Biochemist: This site asks a binder to cover greasy helical side chains while also satisfying polar groups along the neighboring strands and loops. The target is a Tir chaperone protein (CesT) family protein from the Telluria group, possibly just one domain of it.

The target reads: MTHMRINPSLLGAIPSRDAPSRWSLSNPQQLQMTIACPDADDLFTAAIRIATLLPDAQAYQLAAALMLNSDSANLNGGAVAYNVHDDSFLYCKAIDARQLTLSAFRGQVEEGFATAATLRELLLHAQEDVGPQPSPSRSASTLDRLSMREPS

The starting 70-residue minibinder reads: SPRRGGLPLRVLFLDENGDWIANPYVYTEEEMLRVIEEVGRRLPPEKRERFLRVARRMVREAFRRLRRRR

A model of the two together, with the target as the first chain:
């Protein structure tokens, strides 16, 4: 146990009324982070929704999100996750705050927001990198045209 | 099997509460498909078939692209 207790409310996070071990925090870019500490042990998880599944692009969206996980340089220790019940894509990161100051915890939260913003942009650009396709068709039937091209 | 230099892929699936359903590291398409089947068995029946259809296609496309990145 560290000498410090981390309370996300000290960063302006709003506790959930239905789950006392959960908080919500928004940033100026309108990303919303859910912070959880289910065992009250300073072992936090942070999750930020970066996209929702589009009806006409389902499989290619999932493929693009999975490909983001193959490039660790942009993940900063987290991962892109898929919530199977509400069809959302989230950036998820574990934060072990047992030996963190509040300031260091804030830094991890800010890094989480910055990473999520980057991943959201990369996911959008991956969708735009789909090869030639008829406009305005963006149906699931064009999934085989989705490409995650990389600079050589 | 794919080369290990750009792998493994981390696969993370969450339930409605944000709890982790599966978080394996996988190296091959077959391994990923097995994870997808396991996740599907944990879903309510009304969601299972849609999930399996979409996720299998996702896996096949992701591994196709990994091979082409060479």
């Amino acid at each position: 146990m560290t000498h410090m207790r981390i309370n996300p409310s000290l960063l302006g996070a709003i506790p959930s009324r239905d789950a006392p071990s959960r908080w919500s925090l928004s940033n100026p870019q309108q990303l919303q982070m859910t912070i959880a500490c289910p065992d009250a042990d300073d072992l936090f998880t942070a999750a930020i929704r970066i996209a929702t599944l589009l009806p006409d692009a389902q499989a290619y969206q999932l493929a693009a999100a999975l490909m983001l996980n193959s490039d660790s340089a942009n993940l900063n220790g987290g991962a892109v996750a898929y919530n199977v019940h509400d069809d959302s894509f989230l950036y998820c990161k574990a934060i072990d705050a047992r030996q963190l100051t509040l300031s260091a915890f804030r830094g991890q939260v800010e890094e989480g927001f910055a990473t999520a913003a980057t991943l959201r942009e990369l996911l959008l650009h991956a969708q735009e990198d789909v090869g030639p396709q008829p406009s305005p068709s963006r149906s699931a039937s064009t999934l085989d045209r989705l490409s995650m091209r990389e600079p050589s | 099997s794919p080369r290990r230099g750009g792998l493994p892929l981390r696969v993370l699936f969450l339930d409605e509460n944000g709890d982790w359903i599966a978080n394996p590291y996988v190296y091959t398409e077959e391994e990923m498909l097995r994870v997808i089947e396991e996740v599907g068995r944990r879903l309510p029946p009304e969601k299972r078939e849609r999930f399996l259809r979409v996720a299998r296609r996702m896996v096949r496309e992701a591994f196709r692209r990994l091979r082409r990145r060479r």

Structural biologist: Every structure and binding outcome we discuss comes from prediction rather than measurement. The starting design is our first reference.

Biochemist: What happens with R10Q/F13V/E16I?

Structural biologist: In the binder's loop, Arg10 rests on target Ala79 and hydrogen-bonds through its backbone to Asn69. Phe13 covers target Tyr82 and Val84, and Glu16 hydrogen-bonds to target His85. The variant ranks lower, with no reliable placement. Lost aromatic surface or the lost polar partner for His85 could be responsible.

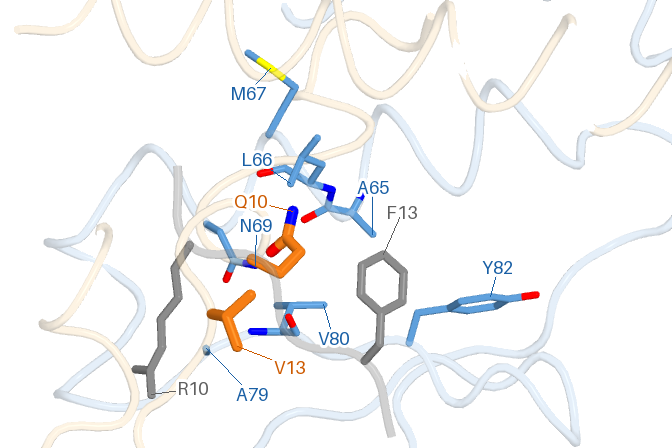
R10Q/F13V overlaid on the reference pose near target Asn69, Ala79 and Tyr82, with old side chains gray, new ones orange and target residues blue. In every panel, a dashed line is a polar contact in that particular model; only those that persist from model to model count as bonds in the text.

Biochemist: And D15Y/R65S?

Structural biologist: The backbone of binder Asp15 bonds to target Asn83, while Arg65 grazes target Met67. Predicted binding is weaker, and the pose is uncertain. Tyrosine could make the same backbone bond, so any harm there may involve loop shape.

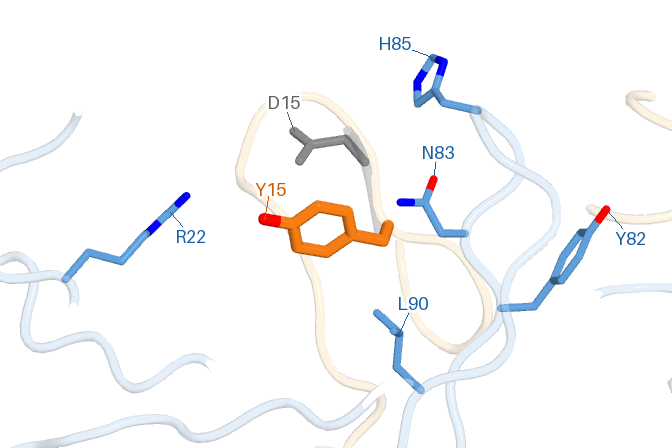
D15Y beside target Arg22, Asn83 and His85.

Biochemist: What about R10K/K47R/L66Q?

Structural biologist: Besides Arg10, this changes binder Lys47, which bonds to the backbone of target His85, and binder Leu66, which lies against target Met67. It is predicted to diminish binding and gives no dependable pose. Charge is preserved, so side-chain shape or a polar glutamine facing methionine may matter.

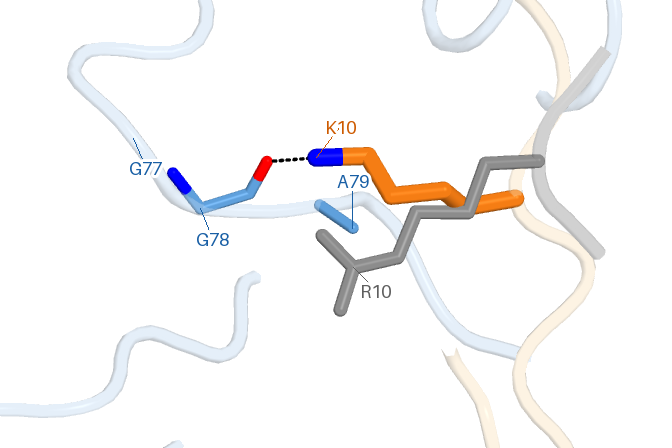
R10K near target Gly77, Gly78 and Ala79.

Biochemist: How does D15Q/R69K fare?

Structural biologist: Asp15 has its backbone link, and binder Arg69 touches target Met67 and hydrogen-bonds to Ser70. The pair is computed to be unfavorable, with its placement unresolved. Lysine might not reproduce arginine's reach, though the lost aspartate is equally suspect.

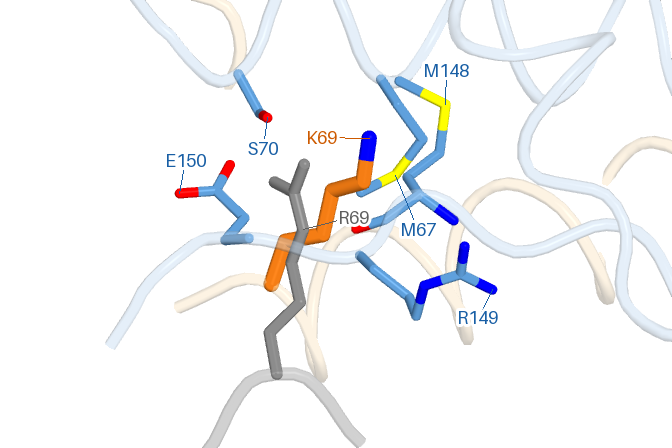
R69K overlaid on the reference pose near target Met67 and Ser70.

Biochemist: What does W20P/I21L do?

Structural biologist: Binder Trp20 has no persistent contact, and Ile21 only brushes target Val84. The step is predicted to weaken binding, leaving no trustworthy pose. Contacts don't explain that, although proline could restrict the loop.

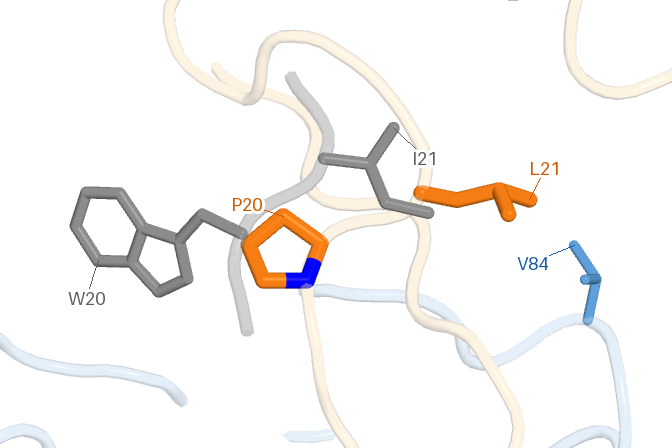
W20P/I21L with target Val84.

Biochemist: And R10K/L14R?

Structural biologist: Alongside the Arg10 swap, this replaces binder Leu14, which sits on target Ala81 and Asn83 and pairs its backbone with Tyr82 and Val84. It ranks lower and finds no convincing position. Burying a charge against that strand would plausibly be costly.

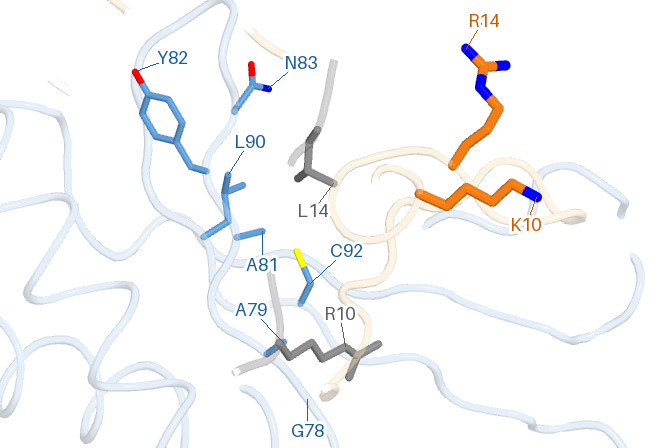
R10K/L14R overlaid on the reference pose near target Ala79, Ala81 and Asn83.

Biochemist: What of R10F/K47I?

Structural biologist: These binder positions meet target Asn69 and Ala79, and His85, respectively. Predicted binding is weaker, without a clear pose. Both swaps remove flexible, positive side chains, and I can't separate their effects.

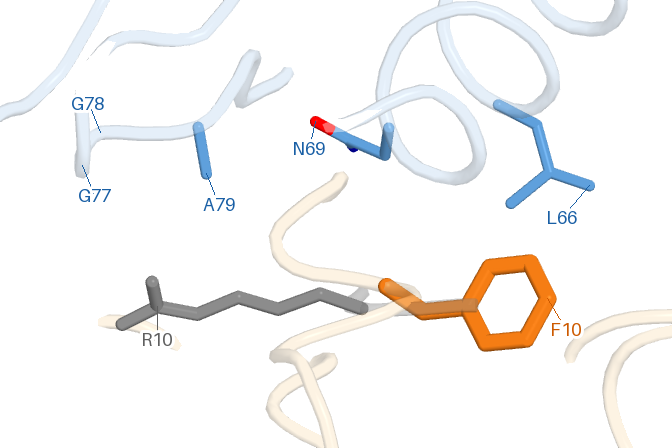
R10F near target Asn69, Gly78 and Ala79.

Biochemist: How about L9I/V54L?

Structural biologist: Binder Leu9 contacts target Leu66, and Val54, in the binder's second helix, contacts target Gln58. The pair is predicted to boost binding and becomes the reference. The pose shifts: Ile9 keeps its partner, Leu54 also reaches target Leu62, and binder Arg57 meets target Ala59. Leucine's extra length probably improves hydrophobic packing, though either swap could contribute.

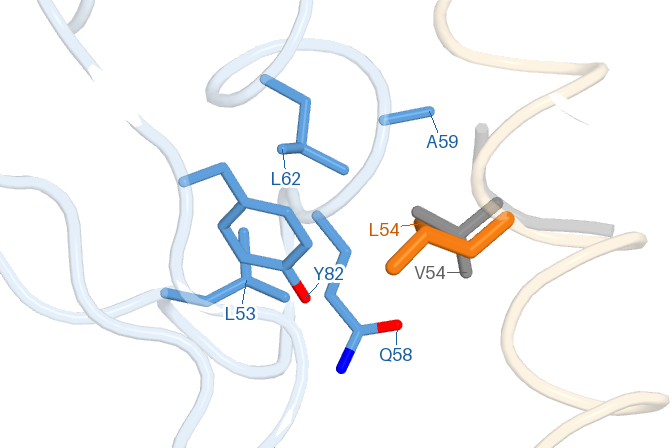
V54L among target Gln58, Leu62 and Tyr82.

Biochemist: Then D15V/L54P/R57K?

Structural biologist: That alters Asp15, linked to target Asn83, and both Leu54 and Arg57, which lean on the target helix. It ranks far lower, with no credible placement. Proline lacks the amide hydrogen a helix needs, making it a likely culprit.

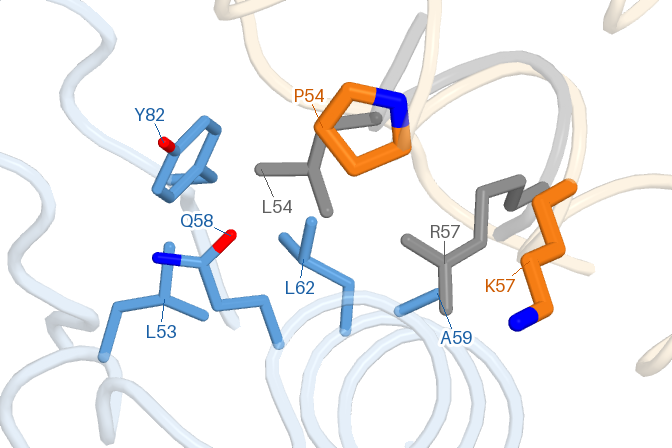
L54P/R57K overlaid on the reference pose near target Gln58, Ala59 and Leu62.

Biochemist: What comes of R10Y/E16R/L43F?

Structural biologist: Binder Arg10 still meets target Asn69 and Ala79, Glu16 bonds to His85, and binder Leu43 touches Val84. The set is computed to be strongly unfavorable, and its pose is unsettled. Charge reversal or crowding by the new rings might explain it.

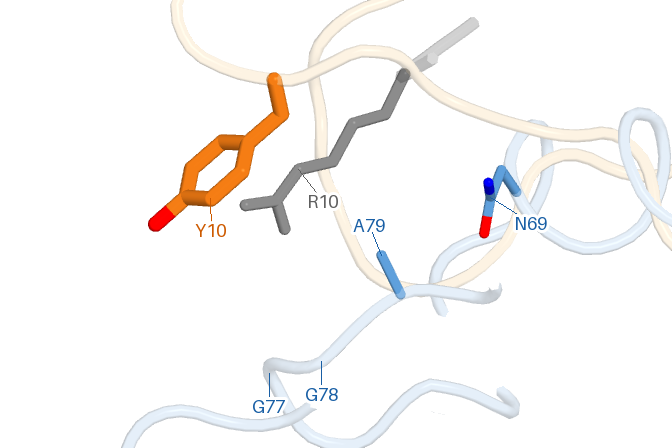
R10Y overlaid on the reference pose near target Asn69, Gly78 and Ala79.

Biochemist: And L12R/L14Y/M32Y?

Structural biologist: Binder Leu12 covers target Ala81 and Cys92 and pairs its backbone with Tyr82. Leu14 lies alongside, and binder Met32 touches target Leu66. Predicted binding is much weaker, with no firm pose. These largely nonpolar patches may not accept larger, more polar groups.

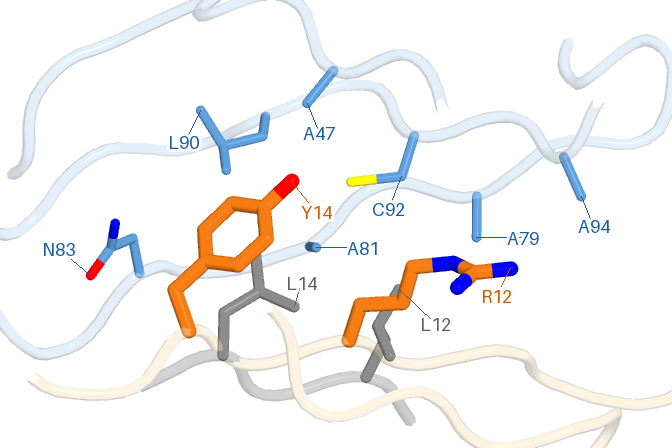
L12R/L14Y near target Ala81, Asn83, Leu90 and Cys92.

Biochemist: What about L14M/D15E?

Structural biologist: Both binder residues lie along the target strand at Asn83. Although chemically mild, the swaps rank far lower and yield no reliable pose. With the earlier variants, this suggests the segment needs particular shapes, but neither position is tested alone.

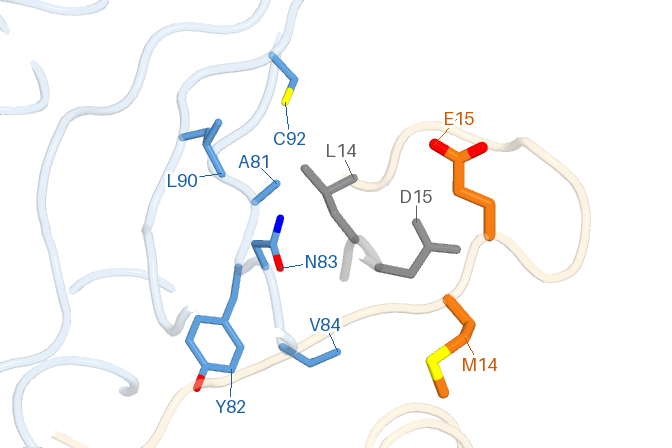
L14M/D15E overlaid on the reference pose near target Ala81, Asn83 and Val84.

Biochemist: How does N23D/A55H turn out?

Structural biologist: Neither binder Asn23 nor Ala55 has a lasting target contact. The step is predicted to strengthen binding greatly and gives our new reference. His55 settles against target Leu62 and Tyr82, and the pose shifts, bringing binder Ile9 to target Asn69 and Trp20 to target Thr45. The ring likely fills space that alanine leaves empty. Asp23 stays off the interface, but could help indirectly.

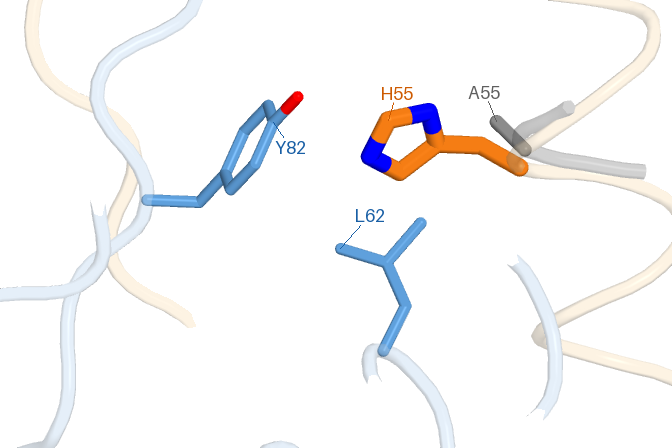
A55H with target Leu62 and Tyr82.

Biochemist: And M32L/K47M/R57A?

Structural biologist: Binder Met32 contacts target Leu66, Lys47 hydrogen-bonds to His85, and Arg57 rests on Ala59. The combination ranks higher and is carried forward. Met47 lies against target Val84 and His85, while Leu32 and Ala57 only skim their partners. Binder Arg10 gains a bond to the target's Gly78 backbone, Asp19 forms a salt bridge with target Arg22, and Leu54 reaches target Tyr82. That tyrosine loses its backbone pairing with binder Leu12 and Leu14 and its contact with Phe13, so the gains apparently outweigh those losses. Unbranched methionine may fit where isoleucine and arginine don't, though all appear alongside other swaps.

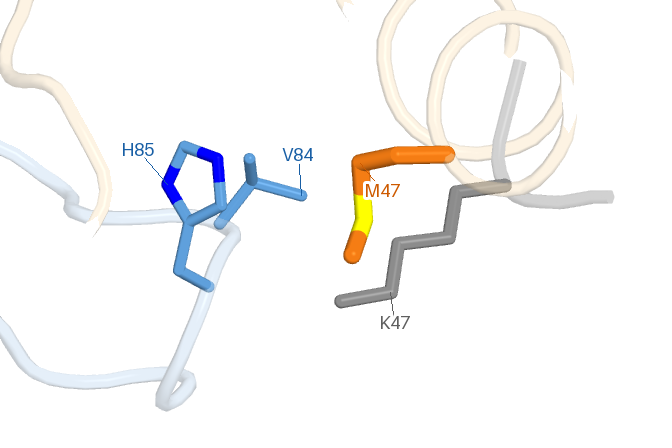
K47M with target Val84 and His85.

Biochemist: What does L7I/R70Q do?

Structural biologist: Binder Leu7 and Arg70 make no regular target contact. Predicted binding is about the same, so the reference stands. Ile7 grazes target Ser70, Gln70 stays clear, and binder Glu61 picks up target Ala59, apparently to little effect.

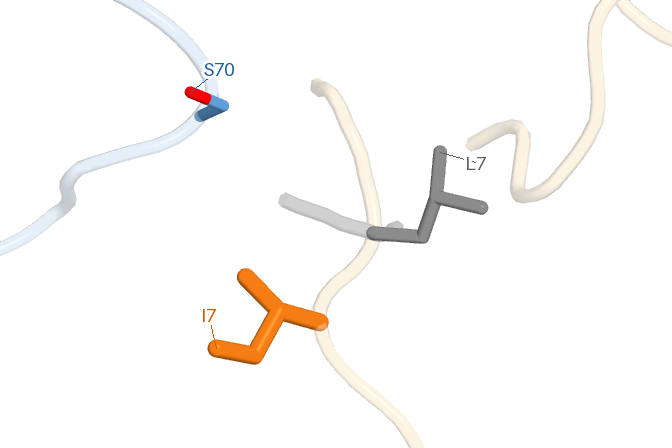
L7I beside target Ser70.

Biochemist: And G40A/F63Y/R68A?

Structural biologist: Binder Gly40, Phe63 and Arg68 have no stable hold on the target. The variant ranks about level and isn't kept. Its new side chains also stay off the interface, which probably explains the tolerance, although binder Leu54 gains contact with target Leu53.

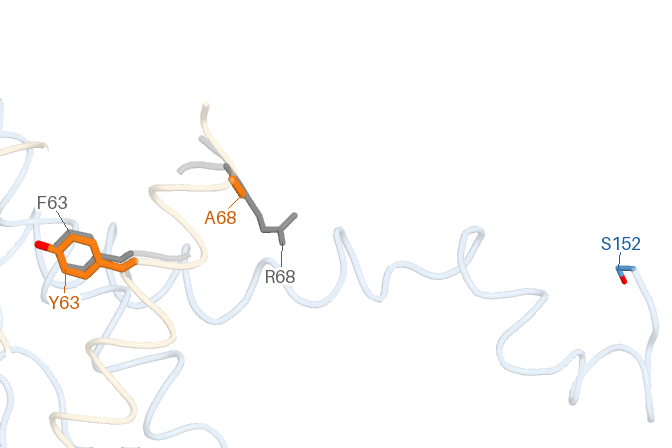
F63Y/R68A with target Ser152.

Biochemist: Which design ranks best overall?

Structural biologist: The one carrying L9I/N23D/M32L/K47M/V54L/A55H/R57A, which ranks far above the start and has a confidently predicted interface.

Its sequence is: SPRRGGLPIRVLFLDENGDWIADPYVYTEEELLRVIEEVGRRLPPEMRERFLRLHRAMVREAFRRLRRRR

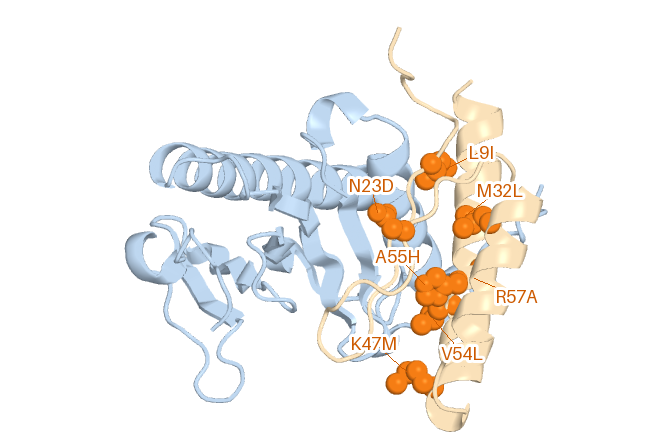
The final complex, with the target pale blue, the binder pale orange and side chains that differ from the start as orange spheres.

Biochemist: So what does this target want from a binder?

Structural biologist: The predictions favor nonpolar coverage around target Leu62, Leu66 and Tyr82, supplied by binder Ile9, Val11, Leu54 and Met58, with a histidine ring at 55. They also favor methionine at binder position 47 against target Val84 and His85. On the target's strands, binder Leu12 and Leu14 cover Ala81, and Trp20 spans Thr45 and Cys92 through Ala94.

Polar contacts complete the modelled interface: binder Arg10 bonds to the backbone of target Gly77 and Gly78, Asp15 links to target Asn83, and Asp19 and Arg50 form salt bridges with target Arg22 and Asp87, respectively. The predictions disfavor replacing binder Arg10, Leu14 or Asp15, even conservatively, putting charge or bulk at 12 and 14, and placing proline at 20 or 54. Because the swaps come in groups, each of these preferences remains an inference.